# A nanobody against a DUF952 domain protein

A proline on one of the target's loops lies under a cluster of nanobody side chains, its ring offering them a small, rigid, nonpolar surface. The target is a DUF952 domain-containing protein from Alphaproteobacteria. All structures and outcomes here are computed predictions, and none is an experimental measurement.

Target sequence: MTAVFKILSLDDWADARRAGVVAPAPIDVKDGCIHLSAEDQVLETARLHFAGRDDLVAVEFAAEDFGDALKWEASRGGALFPHLYAPLPASKAIRARRLSRRISGRYELGEVVS

Starting nanobody: QVQLQESGGGLVQAGGSLRLSCAASGTIFGIPLMGWYRQAPGKEREFVATIFKGQGADYADSVKGRFTISRDNAKNTVYLQMNSLKPEDTAVYYCAVWALVDLDTLTVKPYWGQGTQVTVSS

Predicted complex (target, then binder):
């Protein structure tokens, strides 16, 4: 199982669970796909694009659940990132973990919140 | 500001077909995600299908292979082709859109239709 992650606010994750689907974020709207992160990318993504936020969760999914709709494509720094060209169902979430900020400002995966 | 109009519901015999339509109107800069939900009497609203802008779709297990979601982006309209209908498909069907209504923030908001009744007789 290859883990991929979507970073959301707590409120957006609550909304996604009620609607059964994760709403596209602004970057997803801009690029026409759902942006996800691999396990070794999620903390850097939080640091680079969500800095200063204390209301974030990383929601874990299995890449295998999406078949051909999930594509690994070059993005920042030339590394391959998982892009989903289909809806992201909330029911496929494995768990959601809080992204906690240390005093240094670095993120780490924290407690399971759902 | 964003209004949804469902149509195409009705009464049909088991094994029959219906095609639902839902047109979105108002101040809309784009619709990245559209979908269909349903609610039977005394039950919670449940997911039926969603479709990404012109790309992939996702379906509830109970309707896979029988229902097909599609969209016409020029008309801001989503469709649900419902084949091989069963009495358990009886419900009010609601369309939903996640519409881009603010170009500065690129934030989408969900909007829901009033619903259209589908009744499948045995």
């Amino acid at each position: 199982m290859t883990a991929v992650f979507k970073i959301l606010s707590l409120d957006d994750w609550a909304d996604a669970r009620r609607a059964g689907v994760v709403a596209p974020a602004p970057i997803d709207v801009k690029d026409g796909c759902i942006h996800l992160s691999a396990e070794d990318q999620v903390l850097e993504t939080a640091r680079l694009h969500f800095a200063g936020r204390d209301d974030l969760v990383a929601v874990e999914f299995a890449a295998e659940d999406f078949g051909d709709a999930l594509k690994w494509e070059a993005s920042r720094g030339g590394a391959l990132f998982p892009h989903l060209y289909a809806p992201l169902p909330a029911s496929k979430a494995i768990r959601a973990r809080r992204l906690s900020r240390r005093i240094s400002g670095r993120y780490e995966l924290g407690e399971v919140v759902s | 500001q964003v209004q949804l109009q469902e149509s195409g519901g009705g009464l049909v015999q088991a094994g029959g077909s219906l095609r639902l339509s839902c047109a979105a109107s108002g101040t809309i800069f784009g619709i990245p995600l559209m979908g269909w939900y349903r609610q039977a009497p005394g039950k919670e609203r449940e997911f039926v299908a969603t479709i990404f802008k012109g790309q992939g779709a996702d379906y509830a297990d109970s309707v896979k292979g029988r229902f097909t979601i599609s969209r016409d982006n020029a008309k801001n309209t989503v469709y649900l082709q419902m084949n091989s209908l069963k009495p358990e498909d009886t419900a009010v069907y609601y369309c939903a859109v996640w519409a881009l209504v603010d170009l500065d923030t690129l934030t989408v908001k969900p909007y829901w239709g009033q619903g259209t009744q589908v009744t499948v007789s045995s």

Numbering is sequential along each chain, with no antibody scheme applied. The proline is the target's Pro87, and the site also takes in the target's stretch from Ala19 to Ile34. Mutations are always in the nanobody, and each design is compared with the baseline, the best design so far.

## The CDR2 face over Pro87

Design 1 changes threonine 50 to isoleucine and glycine 56 to isoleucine. Thr50 rests on the target's Pro87, while Gly56 grazes its Tyr85, Ala86 and Pro87. The pair is predicted to be very harmful. No reliable pose emerges; added bulk may crowd the loop, but neither mutation can be singled out.

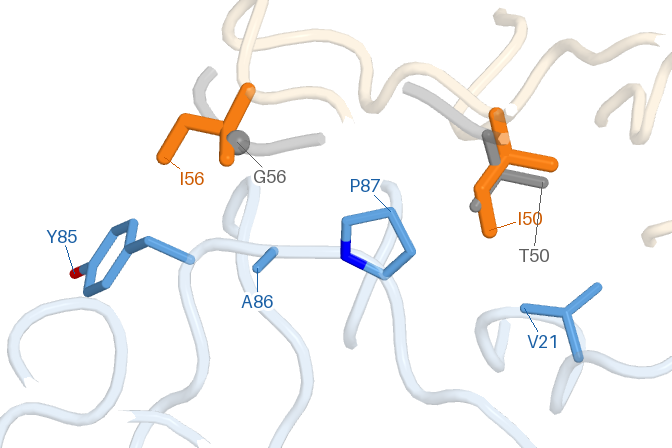
Threonine 50 and glycine 56 to isoleucine near target Tyr85, Ala86 and Pro87, with old side chains gray, new ones orange and target residues blue. These views use one predicted model apiece and draw its polar contacts as dashes; the description keeps to bonds found in a majority of the models.

Design 2 takes proline 32 to methionine, phenylalanine 52 to tryptophan and glycine 56 to valine. Pro32, in CDR1, contacts the target's Pro24 and Val29. Phe52 spans target Gly32, Cys33, Ile34, Ala86 and Pro87, with Gly56 at the edge. Predicted affinity decreases sharply. The binding mode is uncertain, perhaps because all three side chains grow at once.

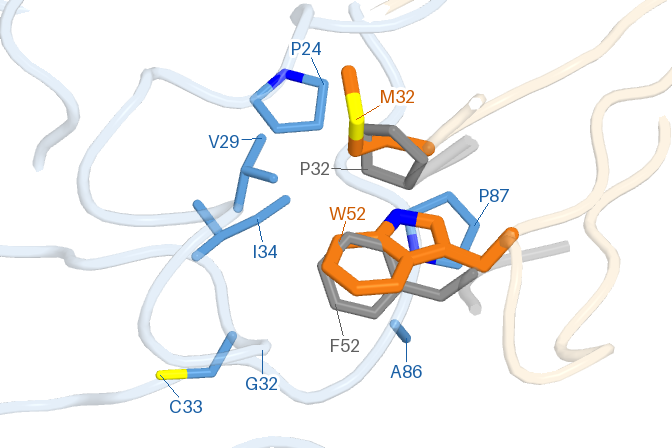
Phenylalanine 52 to tryptophan and proline 32 to methionine, with target Pro24, Val29, Ile34 and Pro87.

Design 3 changes only threonine 50 to lysine, replacing a short side chain that sits on the target's Pro87. It ranks far worse and cannot be placed with confidence. A long, charged side chain probably fits badly against the nonpolar ring.

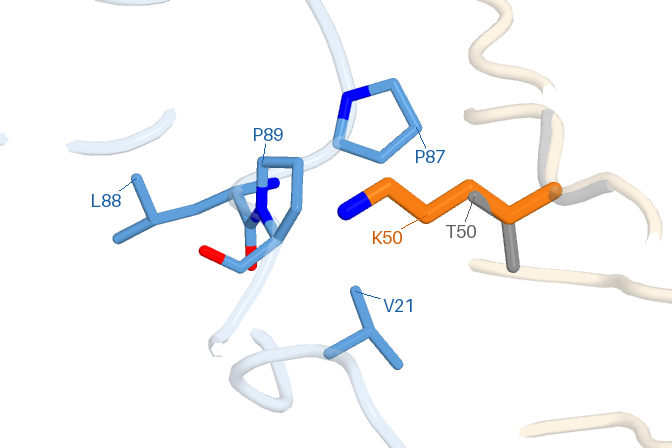
Threonine 50 to lysine, overlaid on the baseline pose beside target Val21, Pro87 and Pro89.

Design 4 combines phenylalanine 52 to tyrosine, aspartate 58 to glutamate and threonine 105 to serine. Phe52 covers the target's Ile34 and Pro87 patch, Asp58 lies against its Pro87 and Pro89, and Thr105 brushes its Pro26. The result is a much poorer predicted binder, with no dependable pose. Burying a tyrosine hydroxyl could be costly, though this is not tested separately.

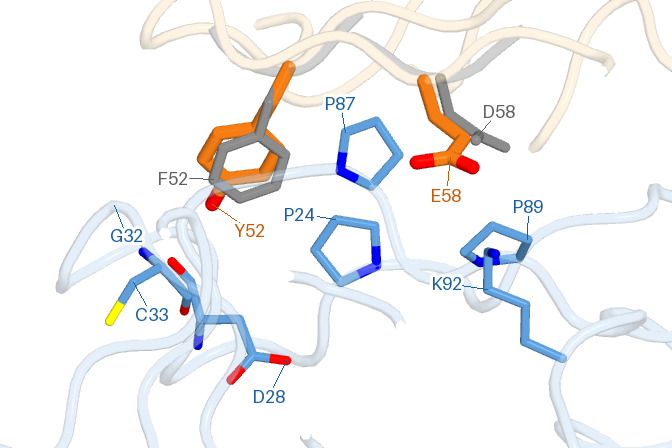
Phenylalanine 52 to tyrosine and aspartate 58 to glutamate, with target Gly32, Cys33, Pro87 and Pro89.

Design 5 changes phenylalanine 52 to isoleucine, removing the ring that reaches from the target's Ile34 to its Pro87. The mutation is predicted to be harmless, with no real gain, and the baseline stays. Ile52 gives up target Gly32, Cys33 and Ile34, keeps Ala86 and Pro87, and adds Tyr85. An aromatic ring appears unnecessary here.

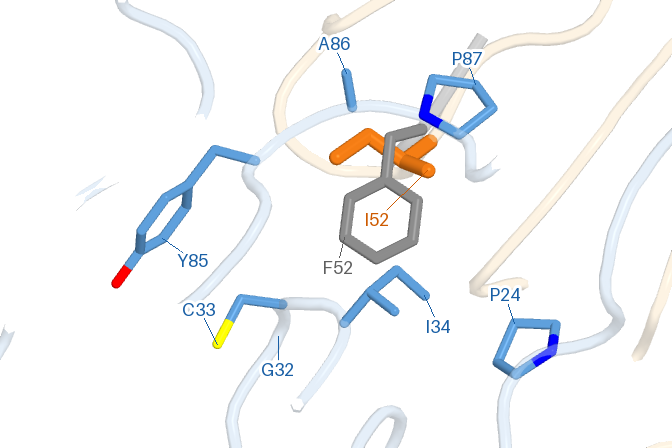
Phenylalanine 52 to isoleucine among target Ile34, Tyr85, Ala86 and Pro87.

## The surface between Val29 and Pro87

Design 6 carries proline 32 to threonine, leucine 33 to phenylalanine and leucine 100 to methionine. On the target, Pro32 meets Pro24 and Val29, Leu33 bridges Val21, Pro24 and Pro87, and CDR3's Leu100 skims Val29. Together the mutations are predicted to be severely damaging. With no trustworthy pose, crowding by Phe33 is only one possible cause.

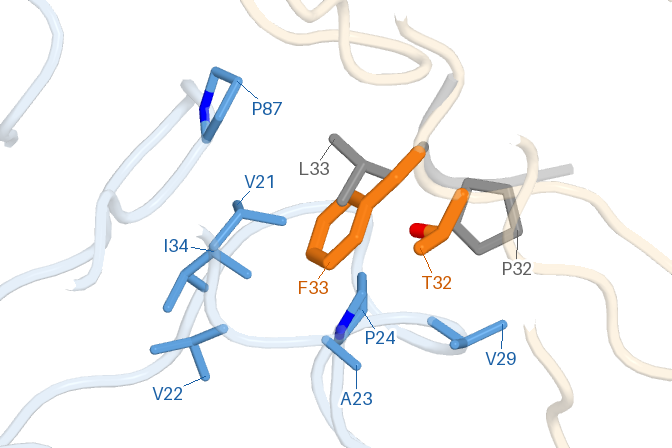
Leucine 33 to phenylalanine and proline 32 to threonine, overlaid on the baseline pose with target Val21, Pro24, Val29 and Pro87.

Design 7 changes isoleucine 51 to tryptophan and leucine 100 to phenylalanine. The old residues make only glancing contact, with the target's Pro87 and Val29 respectively. This design ranks much worse, and its placement is unresolved. Residue 51 usually points into the nanobody's core, so tryptophan may disturb CDR2 itself.

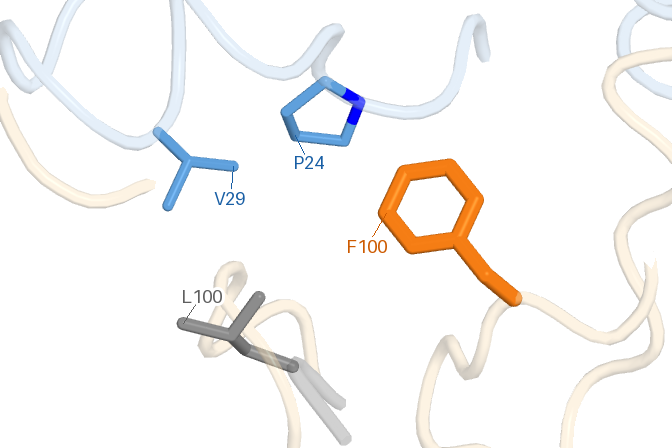
Leucine 100 to phenylalanine, overlaid on the baseline pose near target Pro24 and Val29.

Design 8 changes phenylalanine 52 to methionine and alanine 57 to methionine. Phe52 lies across the target's Gly32 to Ile34, Ala86 and Pro87, while Ala57 hardly reaches Pro87. Predicted affinity increases greatly, and this becomes the baseline. Met52 retains target Ile34, Ala86 and Pro87, Met57 stays peripheral, and the nanobody's Trp98 loses target Ala23. A flexible side chain may fit better at 52, but the contacts do not explain the gain or divide the credit.

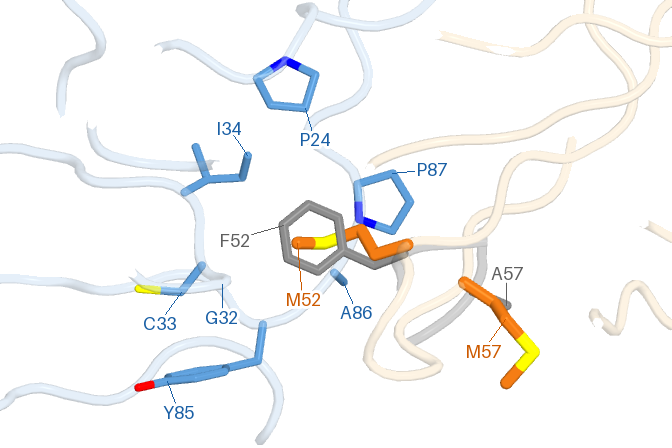
Phenylalanine 52 and alanine 57 to methionine, with target Ile34, Tyr85, Ala86 and Pro87.

Design 9 pairs leucine 33 to valine with leucine 100 to isoleucine. Leu33 touches the target's Val21, Pro24 and Pro87, and Leu100 now rests on its Val29. The pair is predicted to be highly damaging. Val33 loses Val21, Ile100 nearly leaves Val29, and the nanobody's Pro32, Met52 and Asp58 also shed contacts. Its Trp98 and Trp112 gain target Ala19, suggesting that the nanobody shifts when these side chains lose reach.

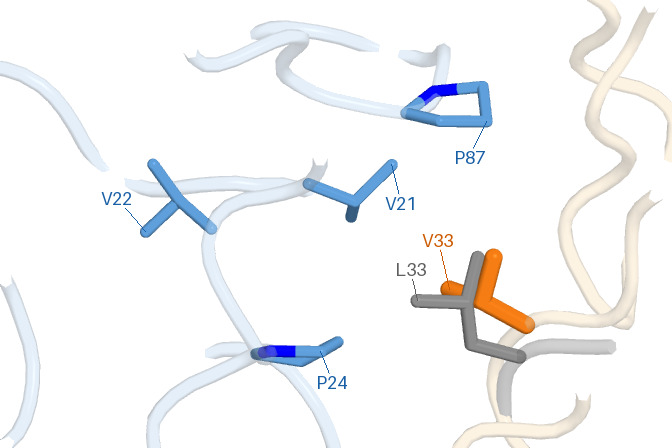
Leucine 33 to valine beside target Val21, Pro24 and Pro87.

## Along Tyr85, Ala86 and Ile34

Design 10 changes glycine 56 to alanine, where the nanobody lightly touches the target's Tyr85, Ala86 and Pro87. It is a far poorer predicted binder. Ala56 settles on Ala86 and the nanobody's Trp98 regains target Ala23, while its Asp58 loses target Pro89. These small shifts do not account for the drop; in this sequence context, CDR2 may need glycine's backbone freedom.

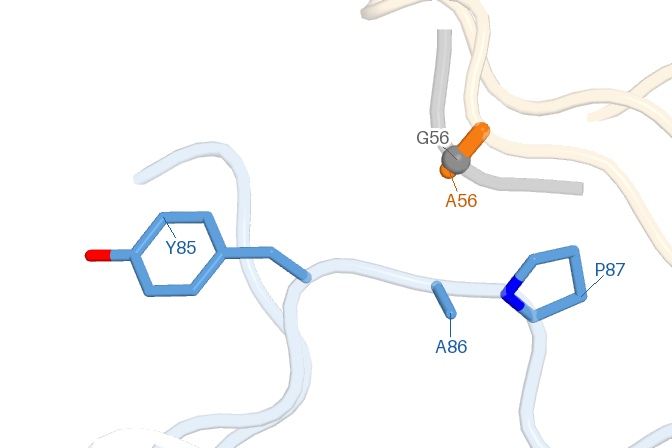
Glycine 56 to alanine next to target Tyr85, Ala86 and Pro87.

Design 11 changes methionine 52 to phenylalanine and valine 108 to proline. Met52 contacts the target's Ile34, Ala86 and Pro87, and Val108 grazes its Pro24 and Val29. Predicted affinity decreases steeply, and no convincing pose remains. Proline could distort CDR3, and restoring the ring at 52 may undo the earlier gain.

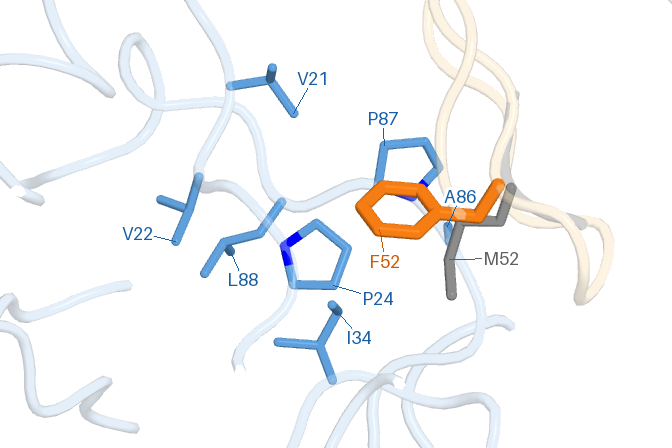
Methionine 52 to phenylalanine, overlaid on the baseline pose with target Pro24, Ile34, Ala86 and Pro87.

Design 12 combines methionine 52 to phenylalanine, glycine 56 to phenylalanine and leucine 106 to valine. Met52 and Gly56 face the target's Pro87 loop, and Leu106 lies on its Pro26, Val29 and Lys30. The design ranks far worse. Phe52 spreads onto target Pro24, Gly32 and Cys33, and Phe56 presses on Tyr85 and Ala86, but Val106 loses Lys30. Wider contact need not mean a better fit, and the rings may crowd CDR2.

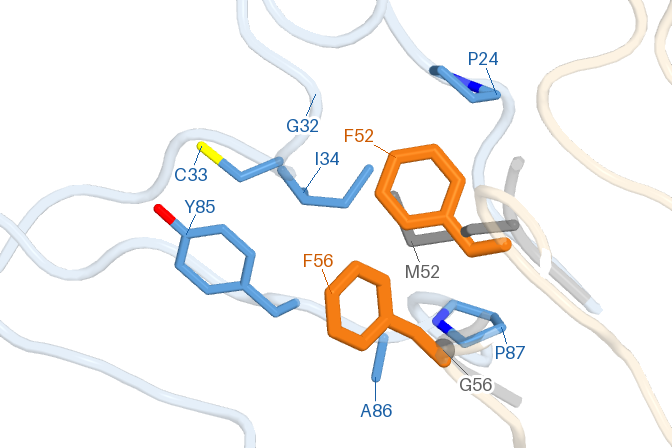
Methionine 52 and glycine 56 to phenylalanine, with target Pro24, Ile34, Tyr85, Ala86 and Pro87.

## The patch from Pro24 to Cys33 and its neighbors

Design 13 changes proline 32 to leucine, at the contact with the target's Pro24 and Val29. The mutation is predicted to be helpful and enters the baseline. Leu32 keeps both partners and extends to target Asp28 and Gly32, probably filling space that proline leaves open. Elsewhere, Met52 gains target Tyr85 and Trp98 gains target Ala23 and Pro24, while Asp58 and Leu106 lose target Pro89 and Lys30 respectively.

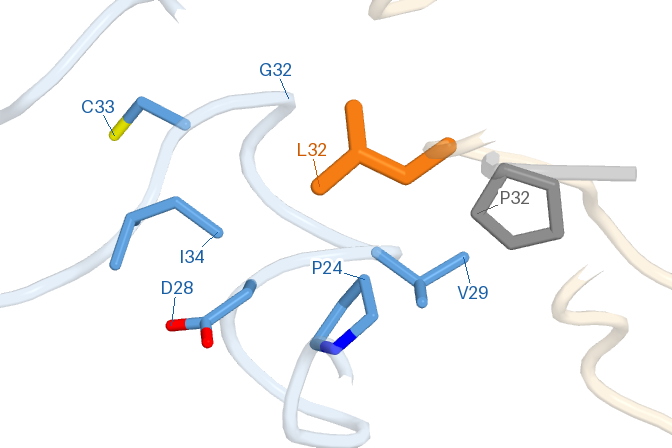
Proline 32 to leucine among target Pro24, Asp28, Val29 and Gly32.

Design 14 takes leucine 32 to phenylalanine, isoleucine 51 to arginine and glycine 56 to leucine. Leu32 occupies the target's Pro24 and Val29 patch, and the other two lie at the fringe of its Pro87. The combination is predicted to be very harmful. The pose is uncertain, and either extra bulk or a buried charge at 51 could be responsible.

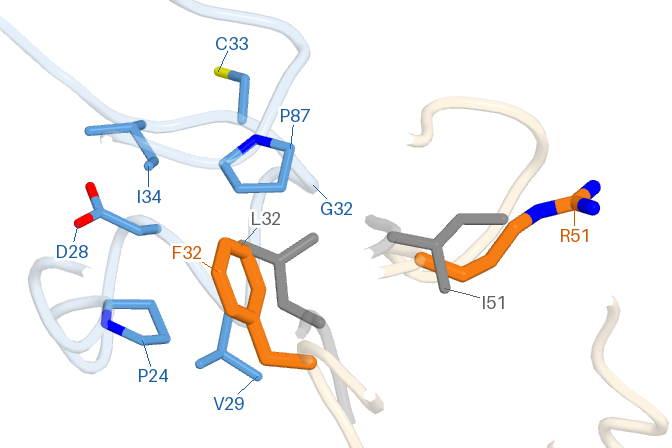
Leucine 32 to phenylalanine and isoleucine 51 to arginine, with target Pro24, Val29, Gly32 and Pro87.

Design 15 changes both leucine 32 and leucine 33 to phenylalanine. Together the leucines cover the target's Val21, Pro24, Asp28, Val29, Gly32 and Pro87. Predicted affinity decreases heavily, with no well-defined complex. Adjacent rigid rings may be too large for this surface.

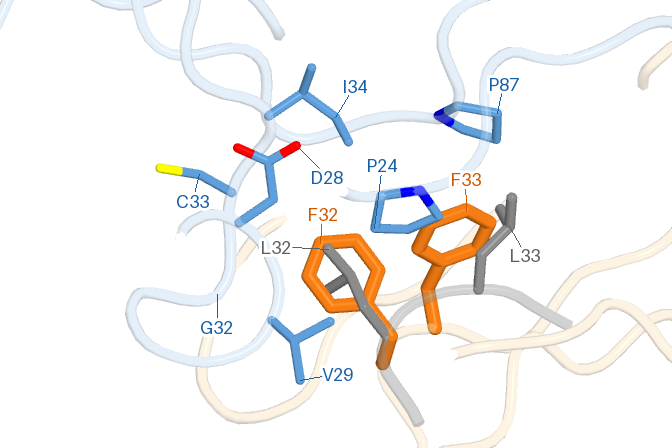
Leucines 32 and 33 to phenylalanine, with target Pro24, Asp28, Val29 and Pro87.

Design 16 carries glycine 56 to alanine, methionine 57 to alanine and leucine 106 to glutamate. Gly56 and Met57 skim the target's Pro87 loop, and Leu106 touches its Pro26. This is a better predicted binder and becomes the baseline. Glu106 keeps Pro26 and forms a salt bridge with target Lys30, which the nanobody's Leu100 now also contacts. Ala56 rests on target Ala86, and Ala57 remains marginal.

The charge pair is a plausible source of the gain, though it is not isolated. Ala56 alone ranks far worse in design 10, so either its cost is outweighed here or its new context, including the smaller residue 57, accommodates it.

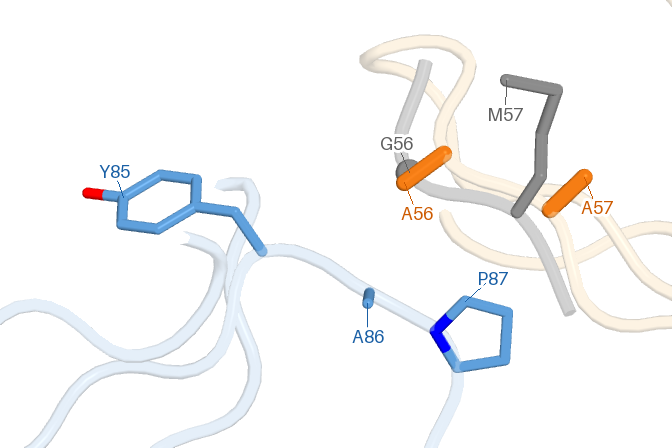
Glycine 56 and methionine 57 to alanine beside target Tyr85, Ala86 and Pro87.

Design 17 changes leucine 32 to isoleucine, where the leucine now touches the target's Pro24, Asp28, Val29, Gly32 and Cys33. It ranks worse. Ile32 has the same partners and the nanobody's Asp58 regains target Pro89, so the contacts offer no explanation. Branching closer to the backbone may suit this position less well.

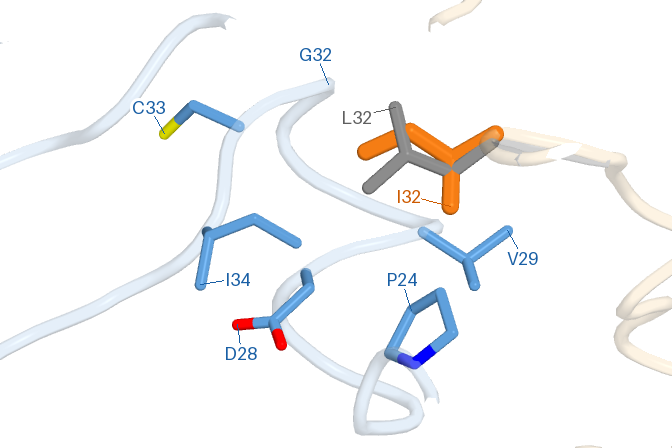
Leucine 32 to isoleucine among target Pro24, Asp28, Val29, Gly32 and Cys33.

Design 18 changes leucine 33 to valine, shortening the side chain that joins the target's Val21, Pro24 and Pro87. The mutation is predicted to be damaging. Val33 keeps only Pro24, and the nanobody's Val108 loses target Val29. As in design 9, valine seems too short to span the gap.

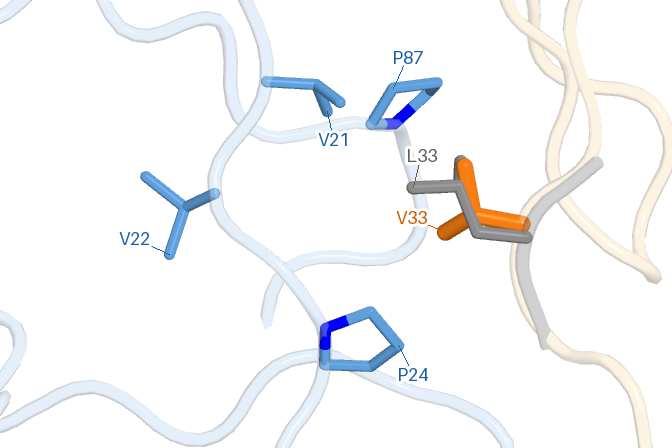
Leucine 33 to valine, with target Val21, Pro24 and Pro87.

## The assembled interface

Design 16 is the best overall, a far better predicted binder than the start, with a confidently modeled interface. It carries proline 32 to leucine, phenylalanine 52 to methionine, glycine 56 to alanine and leucine 106 to glutamate.

Final nanobody: QVQLQESGGGLVQAGGSLRLSCAASGTIFGILLMGWYRQAPGKEREFVATIMKGQAADYADSVKGRFTISRDNAKNTVYLQMNSLKPEDTAVYYCAVWALVDLDTETVKPYWGQGTQVTVSS

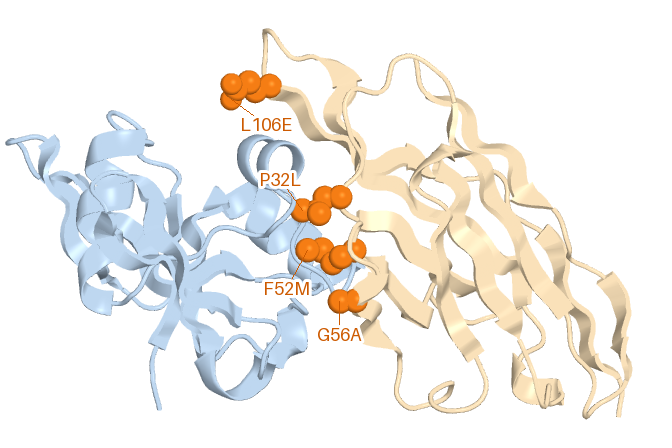
The whole final complex, with the target pale blue, the nanobody pale orange and side chains that differ from the start as orange spheres.

The predictions favor medium-sized aliphatic side chains at the center of this site. Leucine at nanobody position 32 covers the target's Pro24 and Val29 patch, and leucine at 33 links its Val21, Pro24 and Pro87. Methionine at 52 lies across target Ile34 and Tyr85 to Pro87, with a short, uncharged threonine at 50 also on Pro87.

Around this center, the best model keeps the nanobody's Tyr37 hydrogen-bonded to the backbone of target Ala19, and its Trp98 on target Val21, Ala23 and Pro24, though neither is tested by mutation. The nanobody's Leu100 and Val108 flank target Val29, and glutamate at 106 complements target Lys30.

The predictions argue against lysine at 50, isoleucine at 32 and valine at 33. Position 56 looks best kept small, with even alanine depending on context. Introducing aromatic rings at 32, 33, 51, 52, 56 or 100 also looks unfavorable, although that evidence comes entirely from combined mutations.